Researcher: The target is a DUF1508 domain-containing protein from Eubacterium, possibly just one domain of it: MGYYFVIQKENRKFFFKLIPGNNGSQEIGASIGYDNYCDCKKALEYFKEYVASRKINQNNLCNTKIENIDGKYIFKYFDQEENLLFQRRKLYGKKIYCKDAIDRIYENINAEIRT

The starting antibody Fv, numbered sequentially along each chain, is: VH: DVQLQESGPSLVKPSQTLSLTCSVTGDTSKVPGVSWIRKFPGNRLEYMGYVSREGKTEYNPSLKSRISITRDTSKNQYYLDLNSVTTEDTATYYCANSDYDYWGQGTLVTVSA VL: DIVLTQSPATLSVTPGNSVSLSCRASQSVVNMLHWYQQKSHESPRLLIKAASTRMSGIPSRFSGSGSGTDFTLSINSVETEDFGMYFCQQIFSSHDTFGGGTKLEIK

Predicted structure:
Amino acid sequence: MGYYFVIQKENRKFFFKLIPGNNGSQEIGASIGYDNYCDCKKALEYFKEYVASRKINQNNLCNTKIENIDGKYIFKYFDQEENLLFQRRKLYGKKIYCKDAIDRIYENINAEIRT
Amino acid sequence: DVQLQESGPSLVKPSQTLSLTCSVTGDTSKVPGVSWIRKFPGNRLEYMGYVSREGKTEYNPSLKSRISITRDTSKNQYYLDLNSVTTEDTATYYCANSDYDYWGQGTLVTVSA
Amino acid sequence: DIVLTQSPATLSVTPGNSVSLSCRASQSVVNMLHWYQQKSHESPRLLIKAASTRMSGIPSRFSGSGSGTDFTLSINSVETEDFGMYFCQQIFSSHDTFGGGTKLEIK
Repeated sequence: MGYYFVIQKENRKFFFKLIPGNNGSQEIGASIGYDNYCDCKKALEYFKEYVASRKINQNNLCNTKIENIDGKYIFKYFDQEENLLFQRRKLYGKKIYCKDAIDRIYENINAEIRT
Repeated sequence: DVQLQESGPSLVKPSQTLSLTCSVTGDTSKVPGVSWIRKFPGNRLEYMGYVSREGKTEYNPSLKSRISITRDTSKNQYYLDLNSVTTEDTATYYCANSDYDYWGQGTLVTVSA
Repeated sequence: DIVLTQSPATLSVTPGNSVSLSCRASQSVVNMLHWYQQKSHESPRLLIKAASTRMSGIPSRFSGSGSGTDFTLSINSVETEDFGMYFCQQIFSSHDTFGGGTKLEIK
């Protein structure tokens, strides 16, 4: 089972997430929270198209920031207007894991949207 | 662990205001807001409304004219006020967290003259 | 309002047998549907979130399936502690709604 996108509701807000597949797999990252399903769905479609266009331009890291939080790391993915589109919410122990996760986003941006 | 518990009167007269309290204890970080749900005789469940810790509210449109849900963050308490009650408001009232994985035990409120 | 119709209203079963409970939505709720169990004098217990995700501590004999408008809660090899009321809930709209419930009782 491969990577897929999904929209989930948490604390009365909707998030799109990238999931590596298989039972028990944890999210690669999640969007910001949206007030309704339709806005989240539009944001997911925009994210997929935006990231796919950047893949063509060959710079996987140009729209990302990797943040150090007390020796651990997360990434954030922004559009050209510095709007936050997608982020890692769980800390990684090494910066290279953020870089690997960003690569997986680009590699799997065409993954199907489930339910 | 987190615990929610409803409290308030068990009997309210028609035309009065029903006032209930939901007290949250334990790991309050698991309760970023509270929803109120009631169960009528006959096992019908109804979502009444929601309030976040920051004070943002959402109300069932059918109740919007007479419901108020508020909170006191210093006490970790959430309040339900339902105005102008009738016997049709007789139900068991529950509070639950926003993801519905924690519920209070429920409190039966009877509206009777 | 999104109306959730549960069927059957009552389901009589001998322990050890398997059952399926239906919840149908008046419009698509995607996968935004929860399943609850409620026993007499208890609060609702969330069994399955988002159509198919079993909550921690819920026995594996419970499973959920479906998307869109048609949803099923399955209980394989019903045990005596499973008898009670079962409700579905949609969380797709800003105004949550519940189904009318299915009573699972001993045959």

Modeller: All structures and outcomes here come from computational prediction, with no binding measured.

Researcher: Take heavy Y100->R + light D96->S. Y100 grazes target R12, and D96 forms a salt bridge with it. Is this a predicted improvement or regression?

Modeller: A large regression, with no reliable pose. Removing an acid and adding a positive charge beside R12 probably makes the site inhospitable to arginine.

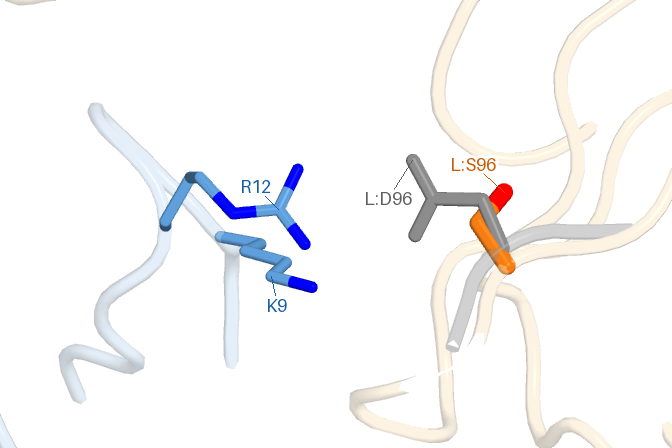
Light D96->S is overlaid on the earlier pose near target K9 and R12, with the old side chain gray, the new one orange and target residues blue. Throughout, dashed lines are the polar contacts of just the one model drawn; the discussion ignores those that don't recur across predictions.

Researcher: Light F92 rests against target Y37, and light S94 has a backbone hydrogen bond to target R12. Is light F92->V + light S94->A likely to harm binding?

Modeller: Yes, likely very harmful. A94 keeps the hydrogen bond, but V92 only brushes target F14 and Y37. That suggests the lost aromatic packing matters.

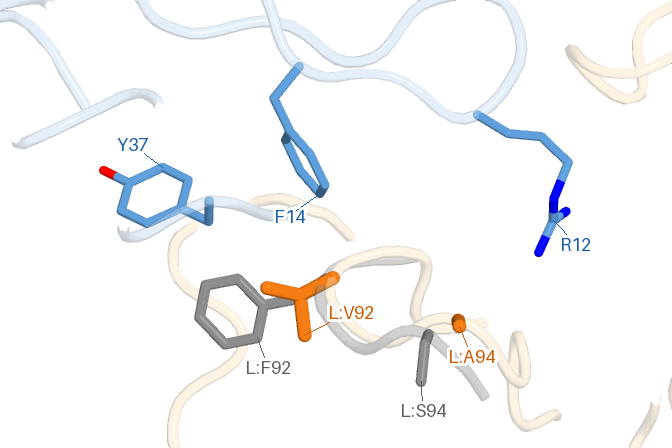
Light F92->V + light S94->A is shown with target R12, F14 and Y37.

Researcher: Heavy Y50 lies against target R12, light D96's salt-bridge partner. After heavy Y50->E + light D96->E, is modelled binding more or less avid?

Modeller: Far less avid, and the pose is uncertain. Extra negative charge may not replace a ring against arginine, and the longer acid at light 96 may fit poorly.

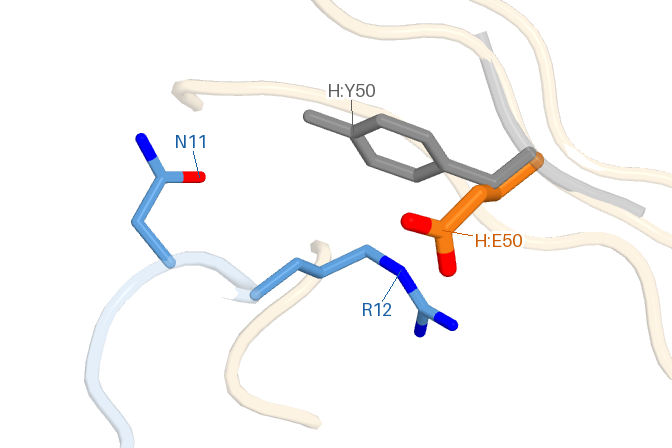
Heavy Y50->E is overlaid on the earlier pose beside target N11 and R12.

Researcher: Heavy P32 contacts target N11, while light M32 covers target I7, F14 and Y37. Is predicted binding preserved, improved or reduced by heavy P32->Y + light M32->Q?

Modeller: Improved, making this the best design so far. Y32 still meets N11, and Q32 keeps F14 and Y37 but loses I7. Tyrosine may offer N11 a broader surface, though the contacts don't explain the gain.

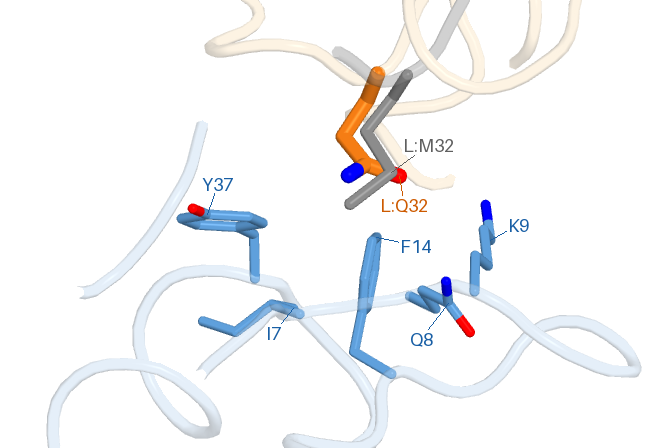
Light M32->Q is shown with target I7, Q8, K9, F14 and Y37.

Researcher: With those carried forward, heavy S35 skims target R12, and heavy K56 sits near the like-charged target K13. Does heavy S35->A + heavy K56->R tend to improve or spoil predicted binding?

Modeller: It spoils it badly. The pose shifts, A35 has no steady contact, R56 hardly reaches K13, and heavy S98 stops packing against target N11. Either mutation could be responsible.

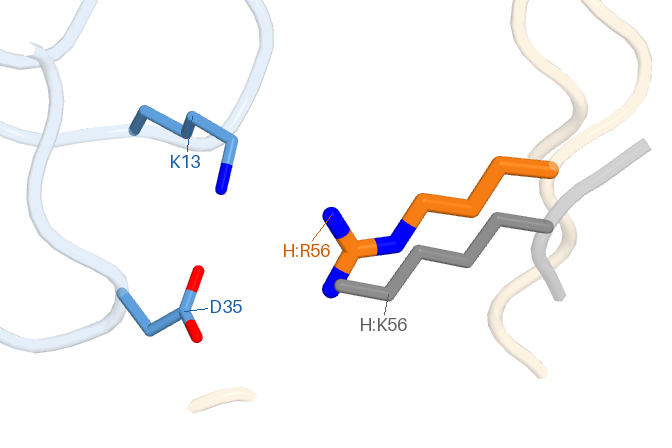
Heavy K56->R is shown with target K13 and D35.

Researcher: Heavy E58 forms a salt bridge with target R12. Light I91 packs against target K9 and has a backbone hydrogen bond to it. Heavy E58->Y + light I91->Y: good or bad for predicted binding?

Modeller: Very bad, with no dependable pose. R12 loses a charge partner, and a ring at light 91 may crowd K9.

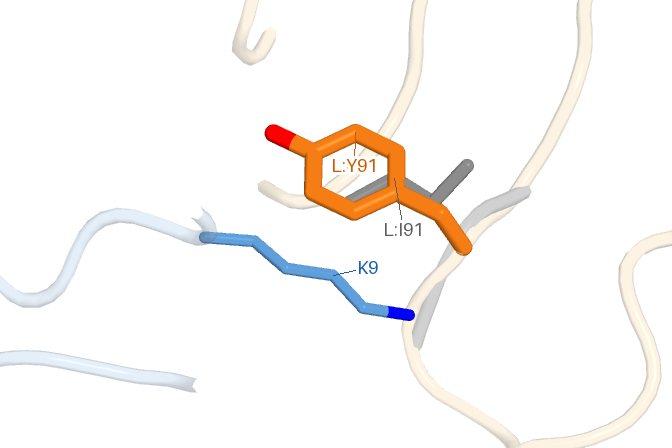
Light I91->Y is overlaid on the earlier pose beside target K9.

Researcher: Heavy S98 hydrogen-bonds to target N11 and contacts both it and R12, while light N31 touches target T115. Is heavy S98->N + light N31->S a predicted improvement or regression?

Modeller: Neither; it is about on par and isn't kept. N98 makes the same contacts, and S31 hydrogen-bonds to T115's backbone, but heavy E58 loses its salt bridge to R12. Gain and loss may cancel.

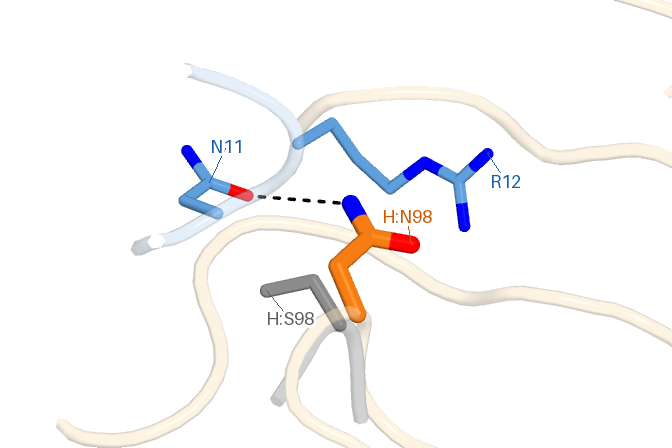
Heavy S98->N is shown with target N11 and R12.

Researcher: Heavy S35 is at the edge of target R12, and heavy D99 hydrogen-bonds to the backbone of target N11. Is heavy S35->R + heavy D99->W likely to harm binding?

Modeller: Yes, likely severely, and no clear pose emerges. Both side chains are much bulkier, and the charge beside R12 becomes more positive, which could exclude this target loop.

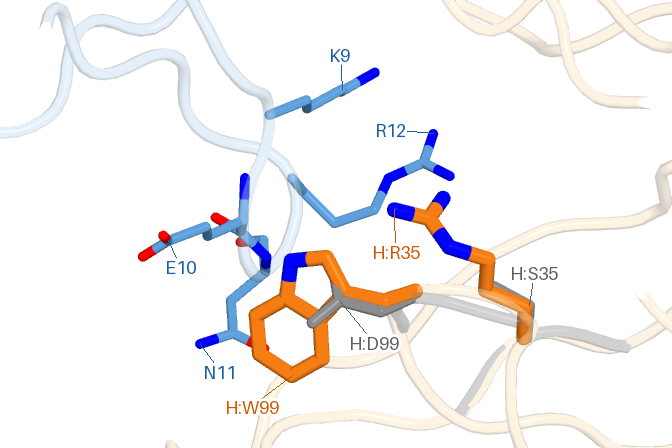
Heavy S35->R + heavy D99->W is overlaid on the earlier pose near target K9, E10, N11 and R12.

Researcher: Heavy Y50 flanks target R12, and light I91 holds target K9 through packing and a backbone hydrogen bond. After heavy Y50->M + light I91->A, is modelled binding more or less avid?

Modeller: Much less avid, with an unreliable pose. Methionine lacks the flat ring and alanine offers little surface, so both target residues probably lose support.

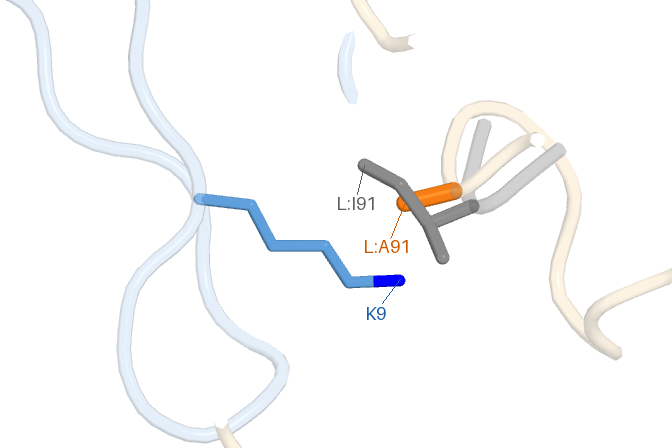
Light I91->A is shown with target K9.

Researcher: Heavy Y100 now hydrogen-bonds to target R12, and light S94 has its backbone hydrogen bond there. Is predicted binding preserved, improved or reduced by heavy Y100->S + light S94->R?

Modeller: Greatly reduced, leaving the placement uncertain. Serine is probably too short to replace tyrosine's hydrogen bond, and the added arginine may repel R12.

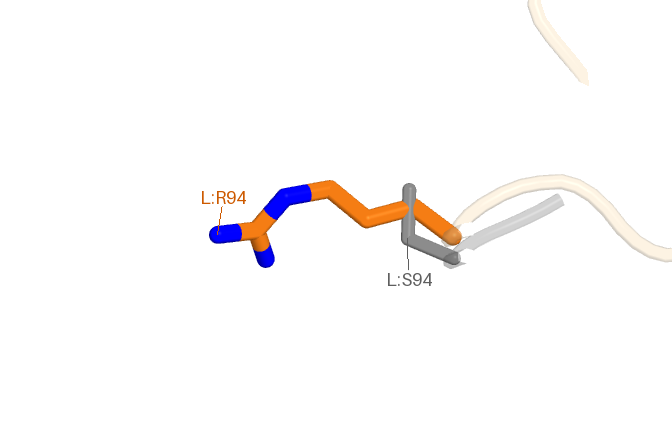
Light S94->R is overlaid on the earlier pose, with no target residue close enough to draw.

Researcher: Heavy Y50 and heavy S98 both contact target R12, and S98 also packs against and hydrogen-bonds to target N11. Does heavy Y50->I + heavy S98->L improve or spoil predicted binding?

Modeller: It spoils it badly, and no pose is convincing. Branched hydrophobic side chains probably suit this polar loop poorly, offering neither a ring face nor hydrogen bonds.

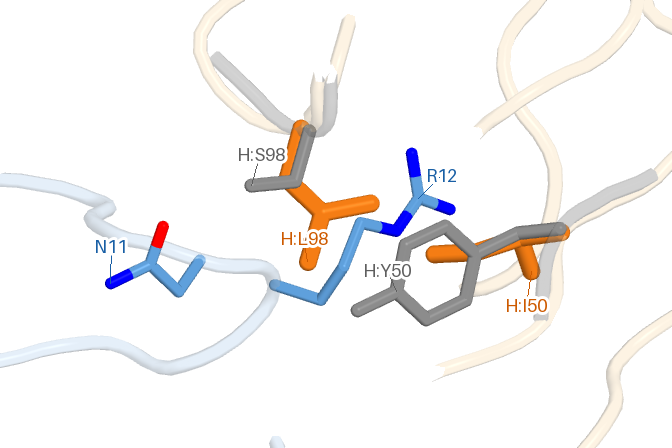
Heavy Y50->I + heavy S98->L is overlaid on the earlier pose beside target N11 and R12.

Researcher: Heavy Y32 leans on target N11, and heavy S35 just reaches target R12. Heavy Y32->L + heavy S35->Y: good or bad for predicted binding?

Modeller: Bad; it drops. L32 keeps N11, Y35 packs against R12, and light D96 gains a salt bridge to target K9. But heavy Y47 loses its hydrogen bond and packing with R12, and heavy S98 loses its packing there too. The new ring may displace better partners.

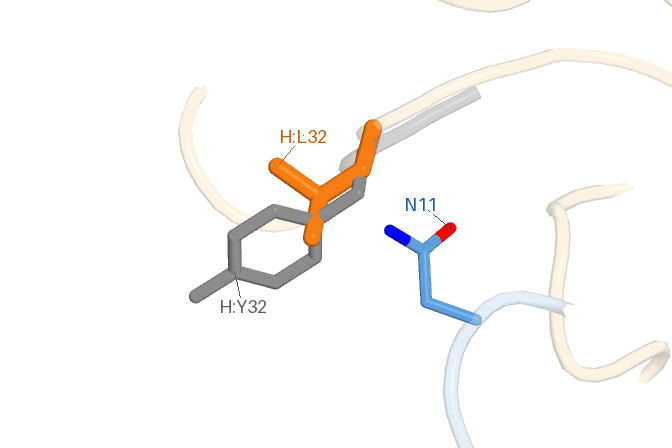
Heavy Y32->L is shown with target N11.

Researcher: Heavy S98 has its hydrogen bond to target N11 and packing against N11 and R12, while light S93 grazes target K9. Is heavy S98->G + light S93->T a predicted improvement or regression?

Modeller: An improvement, and it becomes the best design so far. G98 only brushes R12, but T93 makes a backbone hydrogen bond with K9. Heavy K56 gains a salt bridge to target D35, and heavy D99 packs against target E10. Glycine may give the loop room to settle, though the mutations' effects can't be separated.

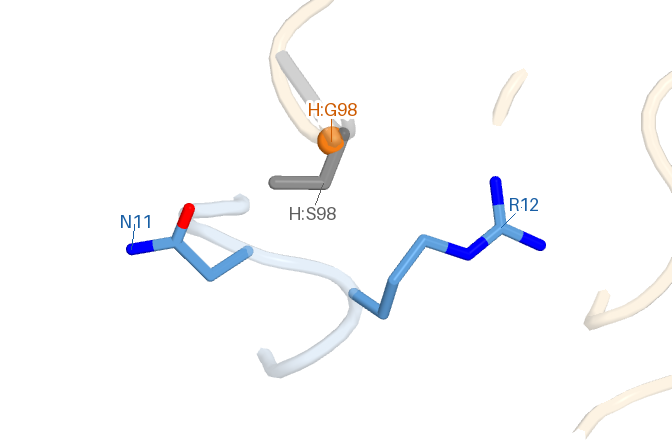
Heavy S98->G is shown with target N11 and R12.

Researcher: In that design, heavy E58 packs against target R12 and forms a salt bridge with it. Heavy D99 contacts target E10 and hydrogen-bonds to target N11's backbone. Is heavy E58->Q + heavy D99->L likely to harm binding?

Modeller: Yes, likely very harmful, with no trustworthy pose. Glutamine cannot form the salt bridge and leucine's side chain cannot hydrogen-bond, which probably loosens the hold on the target loop.

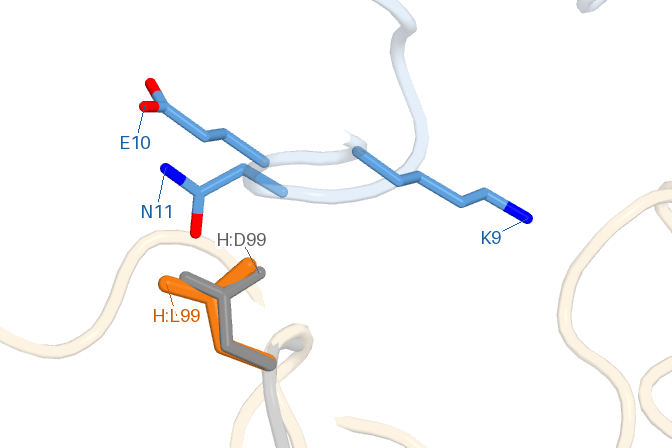
Heavy D99->L is overlaid on the earlier pose near target K9, E10 and N11.

Researcher: Light Q32 contacts target F14 and Y37, and light F92 also meets Y37. After light Q32->F + light F92->Y, is modelled binding more or less avid?

Modeller: More avid, so both mutations join the best design so far. F32 spans target I7, Q8, K9, F14 and Y37, while Y92 keeps Y37. Heavy D99 gains packing against target N11, although light T93 loses its hydrogen bond to K9. Fuller coverage of the hydrophobic patch is a plausible reason.

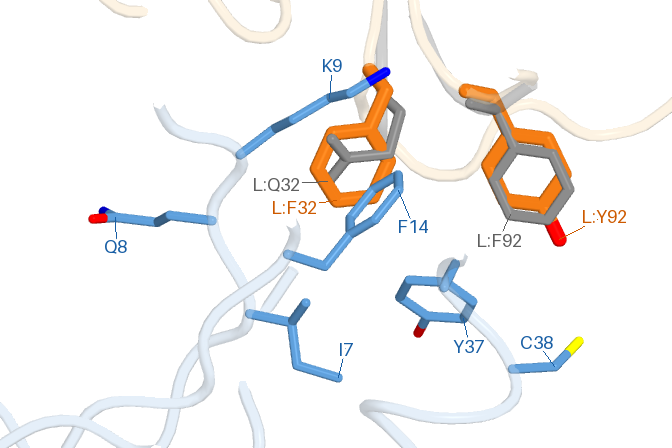
Light Q32->F + light F92->Y is shown with target I7, Q8, K9, F14, Y37 and C38.

Researcher: Heavy S35 still skims target R12, and heavy Y50 lies against it. Is predicted binding preserved, improved or reduced by heavy S35->P + heavy Y50->F?

Modeller: Reduced. F50 stays against R12, but P35 has no stable contact and heavy E58 stops packing there. Proline may strain the backbone, or the missing hydroxyls may matter. This is the mildest loss among variants at heavy 50, hinting that the ring helps.

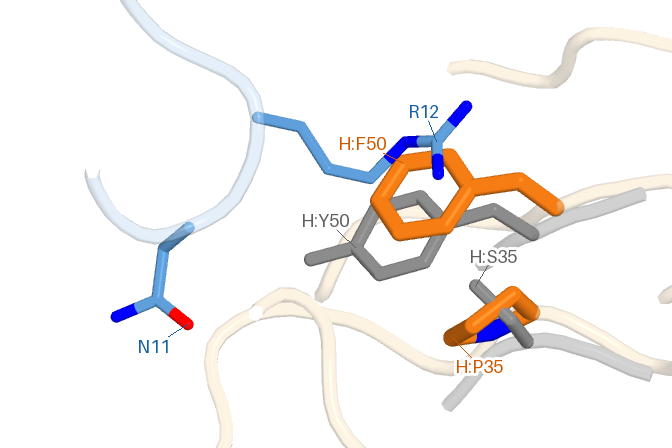
Heavy S35->P + heavy Y50->F is shown with target N11 and R12.

Researcher: Heavy Y32 rests on target N11, and heavy Y50 on target R12. Does heavy Y32->I + heavy Y50->D improve or spoil predicted binding?

Modeller: It spoils it badly. I32 keeps N11, and D50 both contacts R12 and forms a salt bridge with it. However, heavy Y47 loses its hydrogen bond and packing with R12, and heavy D99 its packing against N11. Another charge pair apparently cannot make up for a disrupted aromatic lining.

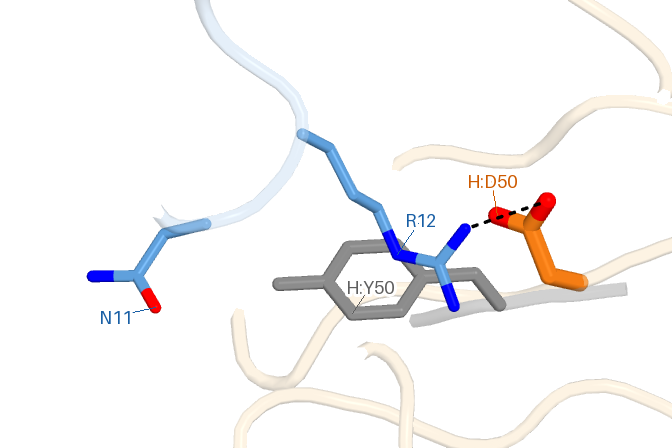
Heavy Y50->D is shown with target N11 and R12.

Researcher: Light I91 has its packing and backbone hydrogen bond with target K9, and light D96 its salt bridge with target R12. Light I91->W + light D96->P: good or bad for predicted binding?

Modeller: Very bad, and the pose is uncertain. Tryptophan may crowd K9, while proline removes the charge and could distort the light-chain loop.

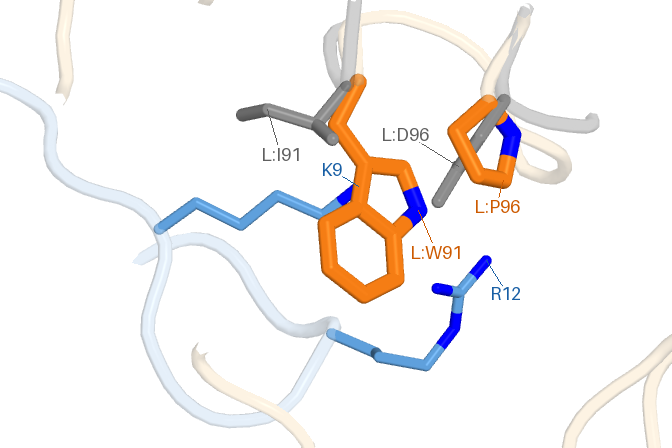
Light I91->W + light D96->P is overlaid on the earlier pose beside target K9 and R12.

Researcher: Which design is best overall?

Modeller: The one with heavy P32->Y + heavy S98->G + light M32->F + light F92->Y + light S93->T. It has a confidently modelled interface and is predicted to bind far better than the start: VH: DVQLQESGPSLVKPSQTLSLTCSVTGDTSKVYGVSWIRKFPGNRLEYMGYVSREGKTEYNPSLKSRISITRDTSKNQYYLDLNSVTTEDTATYYCANGDYDYWGQGTLVTVSA VL: DIVLTQSPATLSVTPGNSVSLSCRASQSVVNFLHWYQQKSHESPRLLIKAASTRMSGIPSRFSGSGSGTDFTLSINSVETEDFGMYFCQQIYTSHDTFGGGTKLEIK

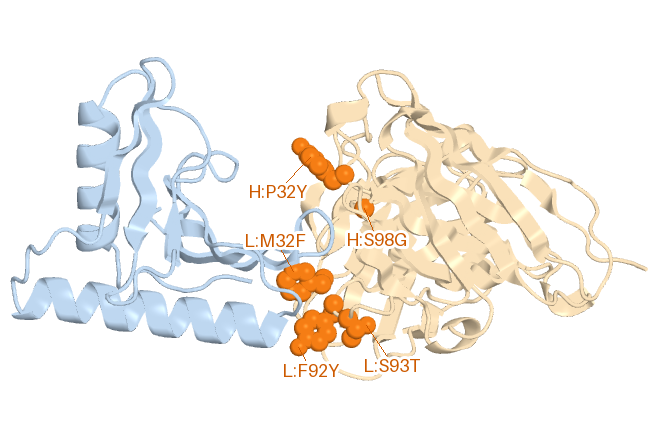
The whole final complex shows the target in pale blue, the binder in pale orange and side chains changed from the start as orange spheres.

Researcher: What does this target want from a binder?

Modeller: The predictions favor enclosing target R12 with tyrosines at heavy 47, 50 and 100, acids at heavy 58 and light 96, and a backbone hydrogen bond from light S94. Next door, target N11 takes packing from heavy Y32 and a backbone hydrogen bond from heavy D99. They favor small residues nearby, serine at heavy 35 and glycine at heavy 98, and heavy K56 paired with target D35.

On the other side, they favor aromatic rings at light 32 and 92 over the target's I7, F14 and Y37 patch, with light V30 against target Y37 and T115. Light 91 appears to suit isoleucine against target K9, since variants with larger or smaller residues there fare poorly.

They disfavor removing acids or rings around target R12, or adding bulk or positive charge beside it, even when a new contact forms. Because every variant pairs two mutations, these preferences for individual positions remain inferences.